Substitutions in an antibody Fv directed at the H15 domain of Caenorhabditis elegans histone H1.5

Target sequence, the H15 domain of histone H1.5: AHPPFINMITEAVSNLKDRKGSSRVAIFKFITAKYTLGDQVNKTNAHLRSALKKGVVSKVLVQTNGIGANGRFRLAV

Starting antibody sequence: VH: QVQLVQSGAEVKKPGSSVKVSCKASGYTFTTPETEWVRQAPGQGLEWMGIIDSVTGRTDYNQRFKGRVTITADESTSTAYMELSSLRSEDTAVYYCAREGPSGDDLFGLWGQGTLVTVSS VL: DIVMTQTPLSLSVTPGQPASISCRSSQSVLLGNLFNELHWYLQKPGQSPQLLIYENSNRASGVPDRFSGSGSGTDFTLKISRVEAEDVGVYYCMQILQFPYTFGQGTKLEIK

Modelled complex:
């Protein structure tokens, strides 16, 4: 069991503390080190890509560079 | 009932420009990207570029050497692709594509295609 | 640019038999030693492309389980365990690792 992906993403970004924002790979590594997701890597990646994009659209996240699920992400203030 | 509806077929002369529209209906966008892909008659698919409608960022295939401009209007859920300095080899069907409403339908929503014919 | 090369370019299959399509990239599409950034599409005659497989091995909504994707890095395979008449069309792989995104040249599947 695990929290919703957006909650895990916000926790990851807060803890990684990258001034330029955190990459999807870094966020994935944080989440999988802390939580048991039970899914294959490719399925978890699909959920992560979707949640990052939705987080930017909903303004929970700011994408500091890149397009889509690429580049870097930080919390919106 | 979710769909991308593109503007109608166009016949253009060499040297002119064409602007194709792509309107989403039946759903509220949960992701920001729209991509454009073209297909010349009897040929494969060719990626033209992408826009992120939230940040306004774009990326274009350099094969088009600055002839492509992609824009979006969030208020009307419409993206546009403009191709300038048209040549006969630009005759193709032009598609827009977006991520579908399901999280497991990455780039799974395609417009019906717009035939652009460039002839003198 | 990452060049995607499909083989074969044309495939003729008896209904009920398996089919296999190869896609090779000019450089690895494996992001961070974790994610194979590759999709597969089918374009049926007269239609827009439709997503079959995303992220190498995830079937898109509504795609039968007779379709599967596998591989890693530079070598990828789409398999159809039992070809049916509705599977006719052109299959494309597409890398989504970096811009410009690129497609393979396509594999036309026919029923013999």
């Amino acid at each position: 069991a695990h929290p919703p992906f957006i909650n895990m993403i916000t926790e990851a970004v807060s803890n990684l503390k990258d001034r330029k924002g955190s990459s999807r790979v870094a966020i994935f590594k944080f989440i999988t080190a802390k939580y048991t997701l039970g899914d294959q890597v490719n399925k978890t990646n699909a959920h992560l890509r979707s949640a990052l994009k939705k987080g930017v659209v909903s303004k929970v996240l700011v994408q500091t560079n890149g397009i889509g699920a690429n580049g870097r992400f930080r919390l919106a203030v | 009932q979710v769909q991308l509806v593109q503007s109608g077929a166009e016949v253009k002369k060499p040297g002119s420009s064409v602007k194709v529209s792509c309107k989403a209906s039946g759903y509220t966008f949960t992701t920001p990207e729209t991509e454009w892909v073209r297909q010349a008659p009897g040929q494969g698919l060719e990626w033209m570029g992408i826009i992120d409608s939230v940040t306004g960022r774009t990326d274009y295939n350099q094969r088009f050497k600055g002839r492509v401009t992609i824009t979006a209007d969030e208020s009307t859920s419409t993206a546009y692709m403009e191709l300038s300095s048209l040549r006969s080899e630009d005759t193709a069907v032009y598609y827009c594509a977006r991520e579908g409403p399901s999280g497991d339908d990455l780039f799974g929503l395609w417009g019906q295609g717009t035939l652009v014919t460039v002839s003198s | 640019d990452i060049v995607m090369t499909q083989t074969p370019l044309s495939l003729s299959v008896t209904p009920g038999q398996p089919a296999s399509i190869s896609c090779r990239s000019s450089q690895s599409v494996l992001l961070g030693n974790l994610f194979n950034e590759l999709h597969w599409y089918l374009q049926k005659p007269g239609q827009s492309p439709q997503l079959l497989i995303y992220e190498n091995s995830n079937r898109a909504s509504g795609v039968p389980d007779r379709f599967s994707g596998s591989g890693s890095g530079t070598d990828f395979t789409l398999k159809i365990s039992r070809v049916e008449a509705e599977d006719v069309g052109v299959y494309y792989c597409m890398q989504i690792l970096q811009f410009p995104y690129t497609f393979g040249q396509g594999t036309k599947l026919e029923i013999k």

The site combined basic and nonpolar surfaces. The light chain covered helical target residues, including Arg24, Val25, Phe28, Asn42, Asn45 and Arg49, while the heavy chain met Lys53, Lys54, Val57 and the strand and loop from Gln63 to Gly68. Numbering is sequential along each chain, and residues without a heavy-chain or light-chain label belong to the target. Nothing was tested at the bench, and all structures and binding effects were computed predictions.

1. Light-chain L34F replaced a CDR-L1 leucine that rested against target Phe28 and Lys29. This substitution was predicted to favor binding relative to the starting design, and the variant became the current lead. The phenylalanine kept both contacts and also reached Val25, so its larger surface may have covered this nonpolar patch more fully.

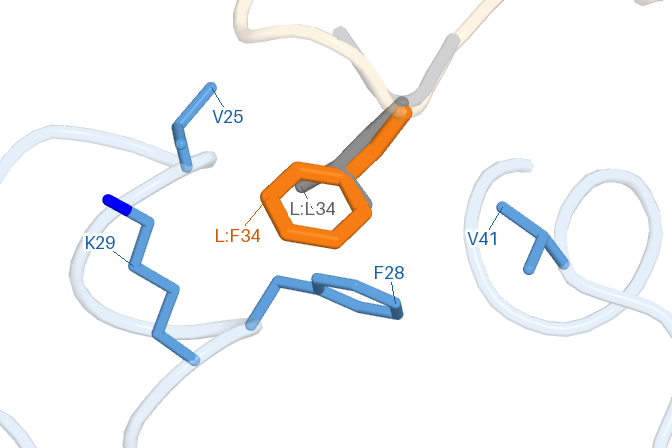
Light-chain L34F is shown with the old side chain in gray, the new one in orange, and target Val25, Phe28, Lys29 and Val41 in blue. In every panel, a dashed line is a polar contact in that particular model; the text goes by what most predictions agree on, which may be fewer bonds.

2. Heavy-chain P101F/S102I was combined with light-chain F34I/N56V. Neither heavy-chain residue, both in CDR-H3, had a lasting target contact; light-chain Phe34 touched Val25, Phe28 and Lys29, and light-chain Asn56 grazed Asn42. For this variant, predicted affinity improved, and all four substitutions were carried forward. Heavy-chain Phe101 now lay against Ser50 and Lys54, whereas heavy-chain Ile102 found no regular partner. Light-chain Ile34 gave up Val25, and light-chain Val56 remained peripheral. The new aromatic packing was a plausible contributor, but no substitution was isolated.

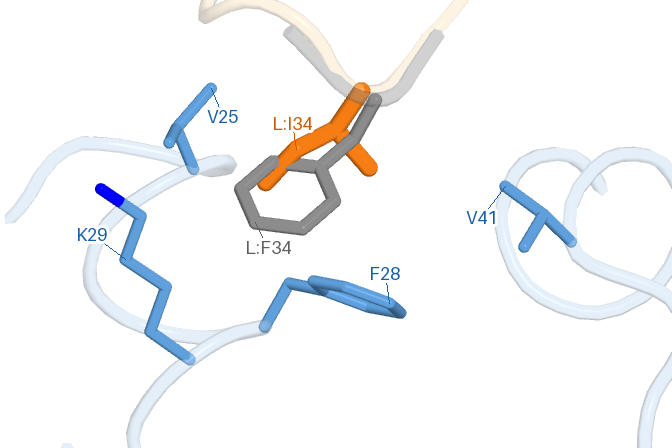
Light-chain F34I is shown beside target Val25, Phe28, Lys29 and Val41.

3. Light-chain F35M replaced a CDR-L1 ring seated among target Arg24, Val25, Phe28, Val41, Asn45 and Leu48. The variant was expected to bind more weakly than the current lead and was set aside. Methionine lost Val41 and Leu48 while keeping the other contacts, suggesting that a slender, flexible chain filled this space between helices less well than a broad ring.

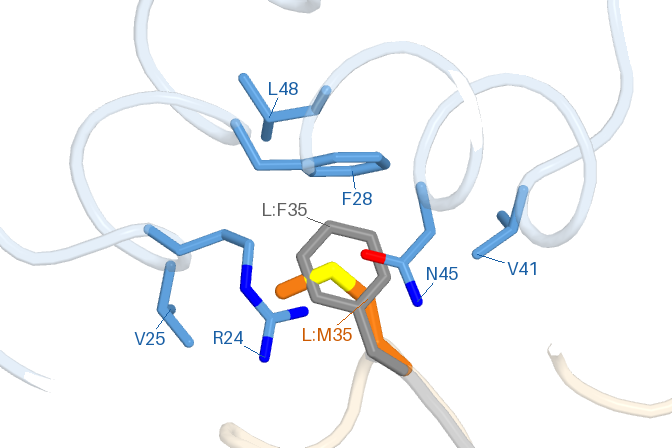
Light-chain F35M is shown among target Arg24, Val25, Phe28, Val41, Asn45 and Leu48.

4. Heavy-chain D59F altered a CDR-H2 aspartate that only brushed target Ile67. Where this substitution was made, modelled affinity was preserved, and the current lead stood. Phenylalanine engaged Ile67 no more firmly, so it probably buried little additional surface. Elsewhere, the salt bridge from heavy-chain Glu33 to Lys53 and the contact of light-chain Phe35 with Leu48 lapsed without evident cost.

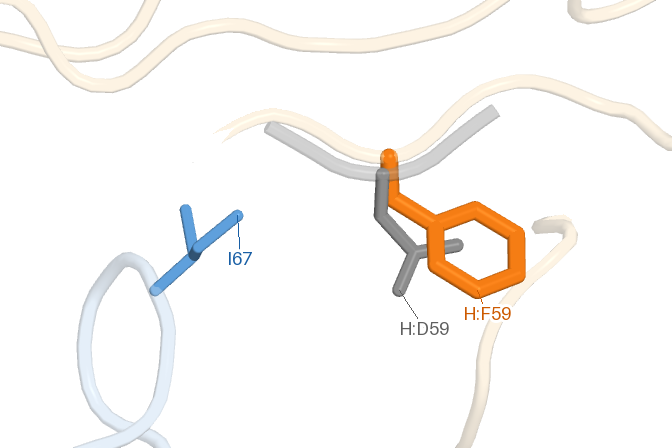
Heavy-chain D59F is shown near target Ile67.

5. Heavy-chain D104Y replaced a CDR-H3 aspartate lying against target His47. The substitution had a neutral influence on predicted binding and was not retained. Tyrosine kept His47, touched Phe5 and hydrogen-bonded to its backbone. Some light-chain packing was lost at the same time, which may have offset these gains.

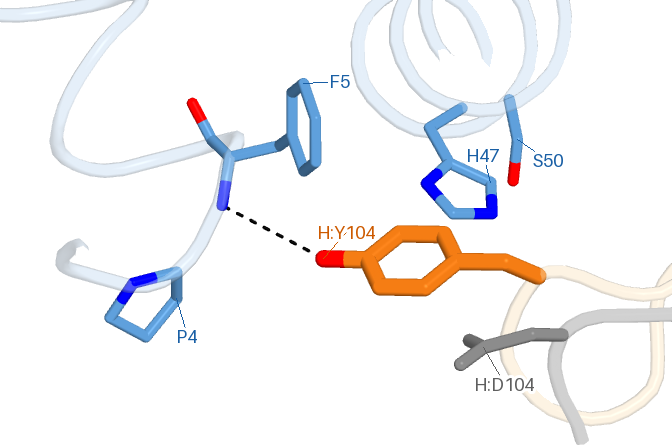
Heavy-chain D104Y is shown with target Pro4, Phe5, His47 and Ser50.

6. Light-chain I34L restored the original leucine where isoleucine touched target Phe28 and Lys29. For this variant, computed affinity held steady, and isoleucine stayed. Leucine met the same partners, suggesting that this patch accepted nonpolar side chains with little regard to their branching.

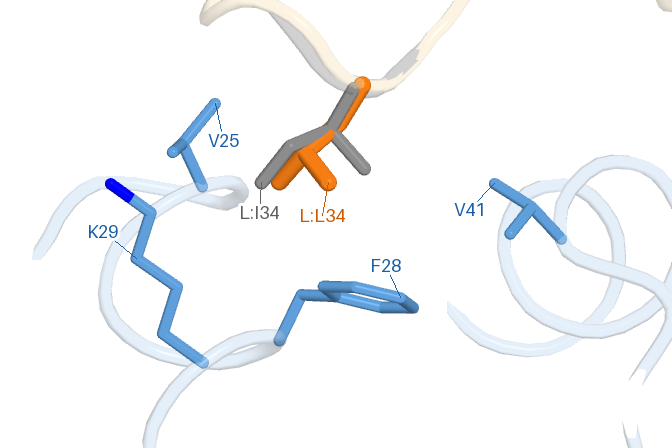
Light-chain I34L is shown beside target Val25, Phe28, Lys29 and Val41.

7. Heavy-chain T58D introduced a charge at a CDR-H2 threonine in marginal contact with target Ile67. The variant was expected to bind on par with the current lead, which was kept. Aspartate remained equally marginal, probably too peripheral for its charge to matter. The bridge from heavy-chain Glu33 to Lys53 again disappeared.

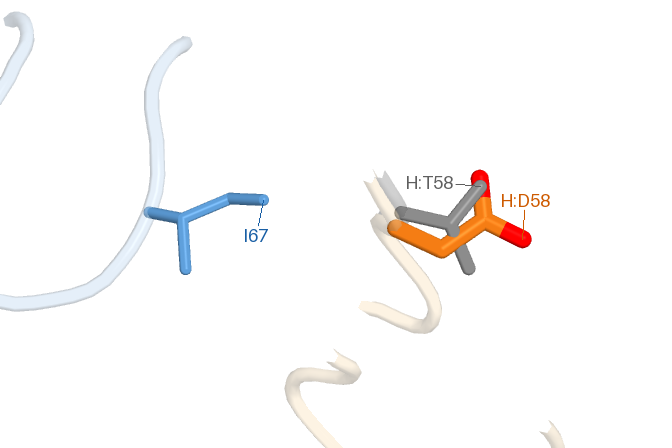
Heavy-chain T58D is shown near target Ile67.

8. Light-chain E37K/E55Q/V56S/N58L altered CDR-L1 and CDR-L2 together. Light-chain Glu37 had formed salt bridges with Arg24 and Arg49, light-chain Glu55 had bridged to Arg49, and both had hydrogen-bonded to Asn45. The valine had grazed Asn42, while the asparagine had bonded to that residue's backbone and touched Lys43. With these substitutions, predicted affinity fell sharply, and the variant was discarded. The salt bridges vanished, and light-chain Lys37 sat near the similarly charged Arg24. The new glutamine hydrogen-bonded to Asn42, the leucine rested against it, and the serine had no stable partner. Lost charge complementarity was the likeliest explanation, although the individual effects could not be separated.

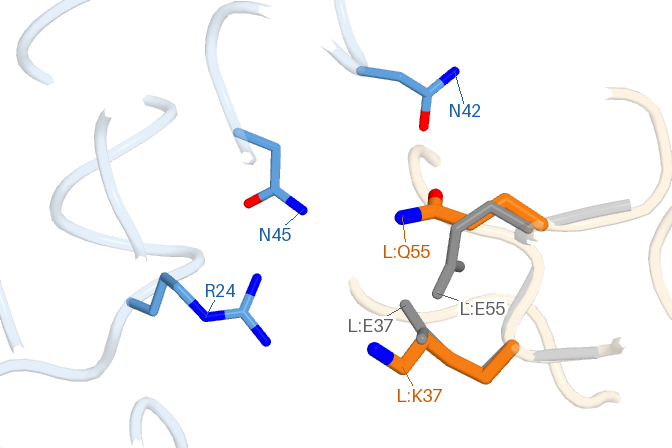
Light-chain E37K/E55Q is shown with target Arg24, Asn42 and Asn45, with the old binder superimposed on the new pose.

9. Light-chain L31I changed a CDR-L1 leucine in contact with target Val25. The substitution was predicted to disfavor binding slightly and was not adopted. Isoleucine still reached Val25, but light-chain Phe35 no longer did. Branching nearer the backbone may have disturbed their shared packing, a loss apparently not repaid by new contacts from heavy-chain Val54 to target Val56 and Val57.

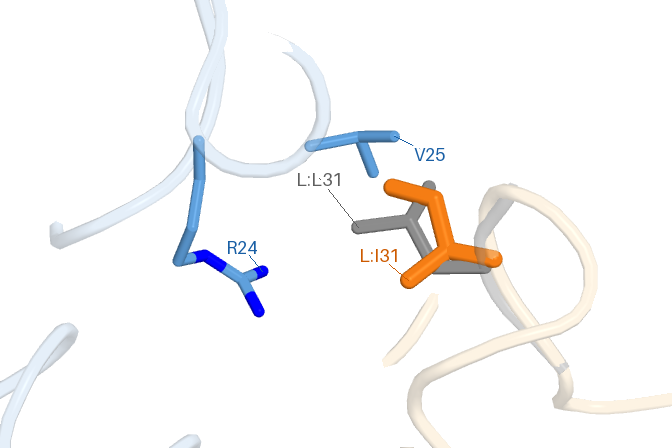
Light-chain L31I is shown beside target Arg24 and Val25.

10. Light-chain E37D shortened the glutamate that bridged to target Arg24 and Arg49 and hydrogen-bonded to Asn45. For this variant, modelled affinity declined, and glutamate was retained. Aspartate held Arg24 and Asn45 but lost Arg49, while light-chain Glu55 lost its hydrogen bond to Asn45. Negative charge alone thus seemed insufficient without the length to engage both arginines.

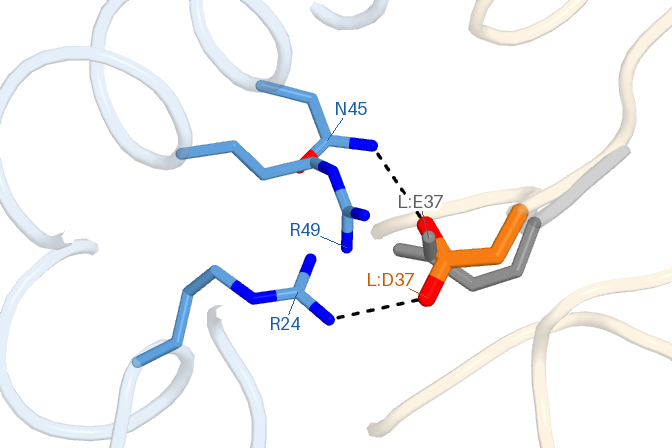
Light-chain E37D is shown with target Arg24, Asn45 and Arg49.

11. Heavy-chain T58M placed a longer, nonpolar side chain where threonine skimmed target Ile67. The variant was predicted to bind about as well as the current lead and was not taken forward. Methionine still only skimmed Ile67, so its length apparently added little. Heavy-chain Glu33 lost its bridge to Lys53 here too.

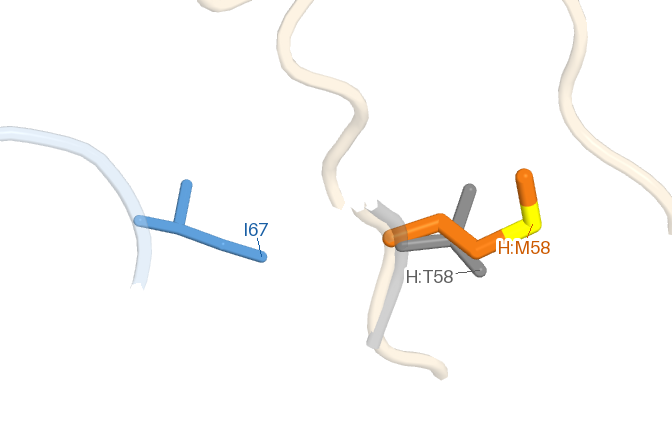
Heavy-chain T58M is shown near target Ile67.

12. Heavy-chain E33I removed a CDR-H1 carboxylate that paired with target Lys53 and hydrogen-bonded to the Gly68 backbone. Where this substitution was made, predicted affinity probably slipped, and the current lead stood. Isoleucine leaned on Ile67 instead, while the backbone of heavy-chain Gly100 bonded to Lys53. Since the salt bridge had lapsed harmlessly in other variants, any penalty may have reflected losing both polar interactions together.

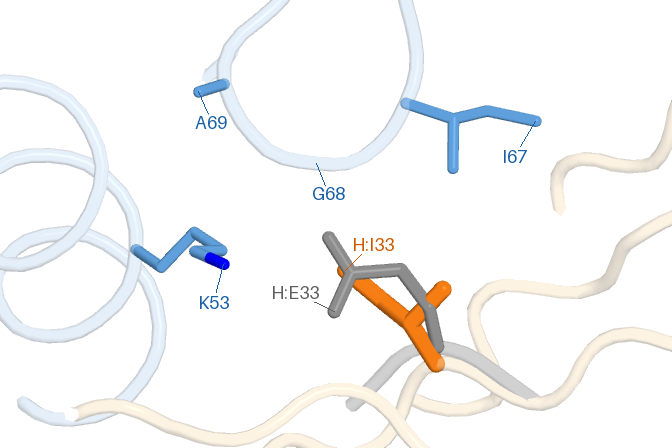
Heavy-chain E33I is shown with target Lys53, Ile67, Gly68 and Ala69.

13. Heavy-chain E99D shortened the CDR-H3 glutamate that also paired with target Lys53. Its computed influence on binding was neutral, and it was not kept. Aspartate preserved this salt bridge, although the one from heavy-chain Glu33 was lost. Length seemed less critical here than at light-chain position 37, perhaps because a single flexible lysine could adjust to a shorter partner.

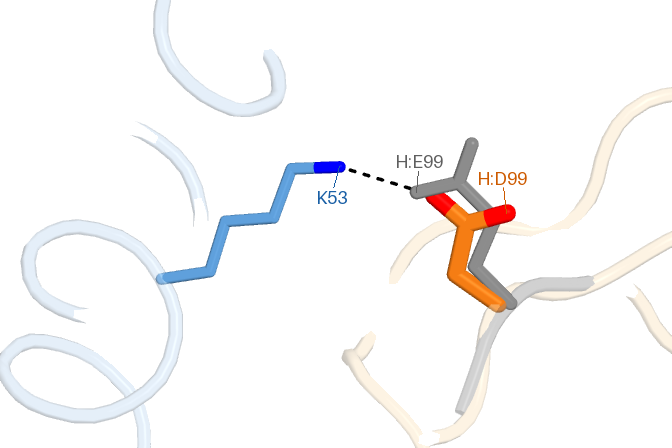
Heavy-chain E99D is shown beside target Lys53.

14. Heavy-chain F29S/D52N was joined with light-chain V56N/F99Y. Heavy-chain Phe29 had no persistent target contact, and heavy-chain Asp52 brushed Gln63, Ile67 and Gly68; light-chain Val56 grazed Asn42, and light-chain Phe99 rested on Ile67. For this variant, predicted affinity declined, and the current lead was unchanged. The tyrosine kept Ile67, and the other new residues made faint contact at most. Elsewhere, light-chain Phe35 lost Arg24 and Leu48, while heavy-chain Glu99 gained a bridge to Arg49. These mixed changes did not identify a cause.

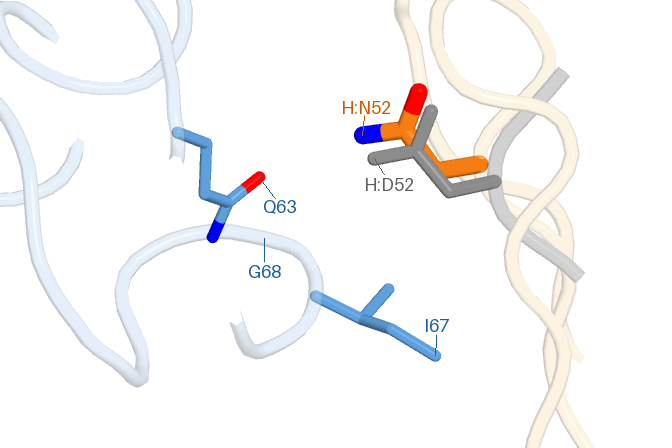
Heavy-chain D52N is shown with target Gln63, Ile67 and Gly68.

15. Heavy-chain T58L exchanged the threonine at the fringe of target Ile67 for leucine. The variant was expected to match the current lead in binding and was not adopted. Contact remained faint, and the bridge from heavy-chain Glu33 to Lys53 was again absent. The similar results for aspartate, methionine and leucine suggested that this position contributed little.

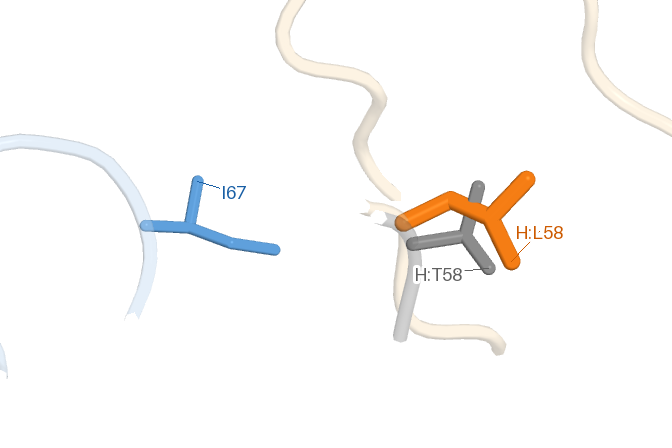
Heavy-chain T58L is shown near target Ile67.

16. Heavy-chain E33K reversed the charge of the glutamate that engaged target Lys53 and Gly68. With this substitution, modelled affinity dropped steeply, and the variant was rejected. The lysine lost both partners, instead touching Ile67 and hydrogen-bonding to its backbone. A positive charge was presumably less welcome in the neighborhood of Lys53 than a neutral group, consistent with the less certain penalty for isoleucine.

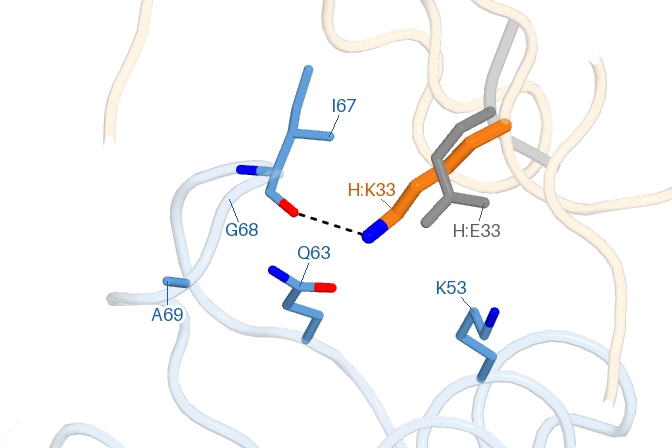
Heavy-chain E33K is shown with target Lys53, Gln63, Ile67, Gly68 and Ala69.

17. Light-chain S57Q lengthened a CDR-L2 residue that hydrogen-bonded to target Asn42. The substitution was predicted neither to favor nor to disfavor binding, and serine stayed. Glutamine bonded to both Gln40 and Asn42, and heavy-chain Asp105 gained a salt bridge to Lys43. The added polar contacts may merely have compensated for displaced water and for packing lost at Ala46 and Leu48.

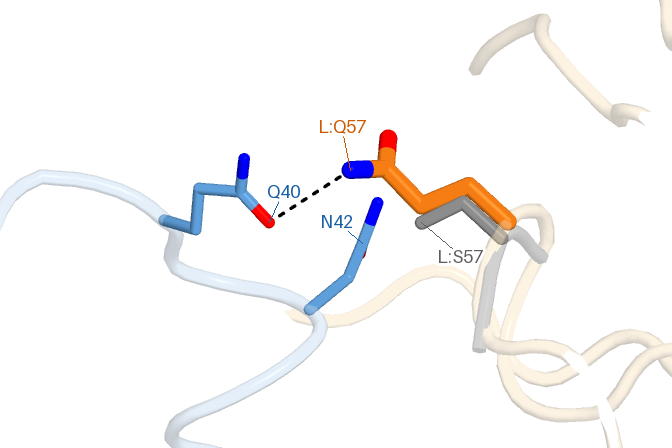
Light-chain S57Q is shown beside target Gln40 and Asn42.

18. Heavy-chain T31S removed a methyl group from a CDR-H1 threonine lying against target Lys53. The variant was expected to bind slightly more strongly than the current lead and took its place. Serine only grazed Lys53, and heavy-chain Glu33 lost its hydrogen bond to Gly68, so the contacts did not explain the gain.

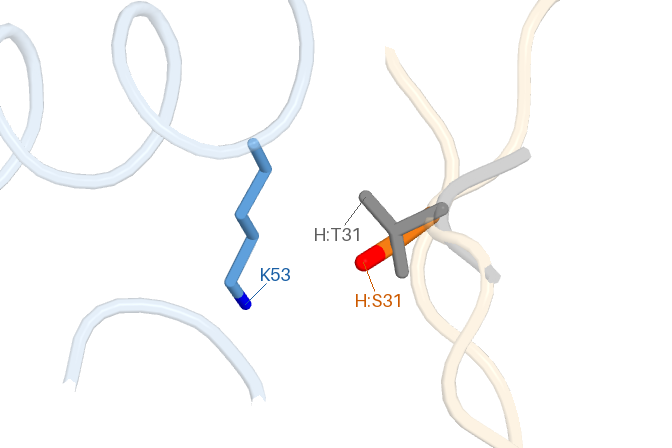
Heavy-chain T31S is shown beside target Lys53.

19. Heavy-chain S31T/D52N/G108Y was combined with light-chain V56N. The serine had lightly touched Lys53, the aspartate Gln63, Ile67 and Gly68, and the valine Asn42; the CDR-H3 glycine had no regular partner. For this variant, computed affinity declined greatly, and none of the substitutions was kept. No new residue made firm contact, and heavy-chain Glu33 lost both its packing and its salt bridge with Lys53 while gaining contacts with the Ile67–Gly68 loop. The effect was perhaps indirect, through loop shape. Both asparagine substitutions had also appeared in variant 14, but neither was examined alone.

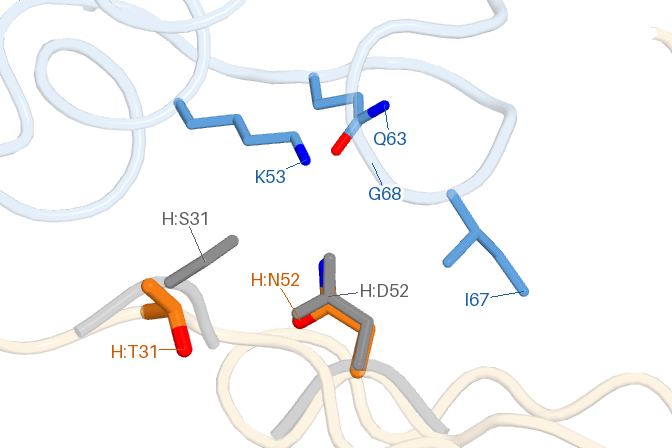
Heavy-chain S31T/D52N is shown with target Lys53, Gln63, Ile67 and Gly68.

The best design overall was variant 18, which differed from the start by heavy-chain T31S/P101F/S102I and light-chain L34I/N56V. It was predicted to bind far better than the starting antibody, and its interface was modelled with confidence.

Final antibody sequence: VH: QVQLVQSGAEVKKPGSSVKVSCKASGYTFTSPETEWVRQAPGQGLEWMGIIDSVTGRTDYNQRFKGRVTITADESTSTAYMELSSLRSEDTAVYYCAREGFIGDDLFGLWGQGTLVTVSS VL: DIVMTQTPLSLSVTPGQPASISCRSSQSVLLGNIFNELHWYLQKPGQSPQLLIYEVSNRASGVPDRFSGSGSGTDFTLKISRVEAEDVGVYYCMQILQFPYTFGQGTKLEIK

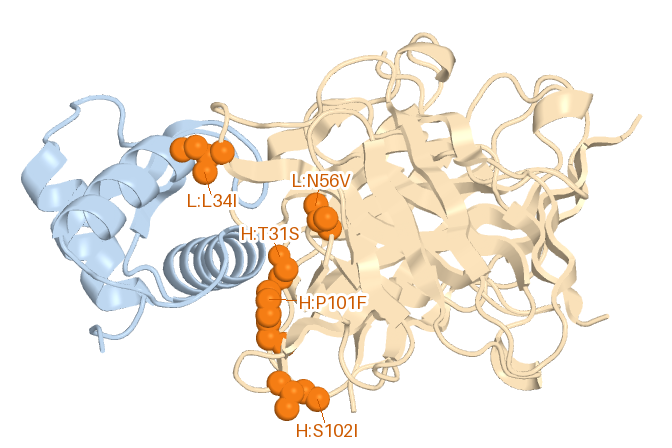
The whole final complex is shown with the target in pale blue, the binder in pale orange, and side chains that differ from the start as orange spheres.

Taken together, the predictions favored acidic side chains facing the target's basic residues. Light-chain Glu37, with its full length, engaged Arg24 and Arg49, supported at Arg49 by light-chain Glu55. Lys53 was met by heavy-chain Glu33 and by either glutamate or aspartate at heavy-chain position 99. Heavy-chain Arg57 bonded to the backbone of Gln63, Thr64 and Gly66, although it was never varied.

Around Val25 and Phe28, the predictions favored phenylalanine at light-chain position 35, a nonpolar residue at light-chain position 34 and, narrowly, leucine over isoleucine at light-chain position 31. Heavy-chain Ile50 and light-chain Phe99 covered Ile67, and heavy-chain Phe101 lay against Ser50 and Lys54, although their separate contributions were not established. Substitutions at heavy-chain positions 58, 59 and 104 and light-chain position 57 brought no predicted gain. The changes to avoid were shortening light-chain Glu37, giving up the ring of light-chain Phe35 and, above all, placing positive charge opposite target Lys53 or, on the evidence of a combined variant, Arg24.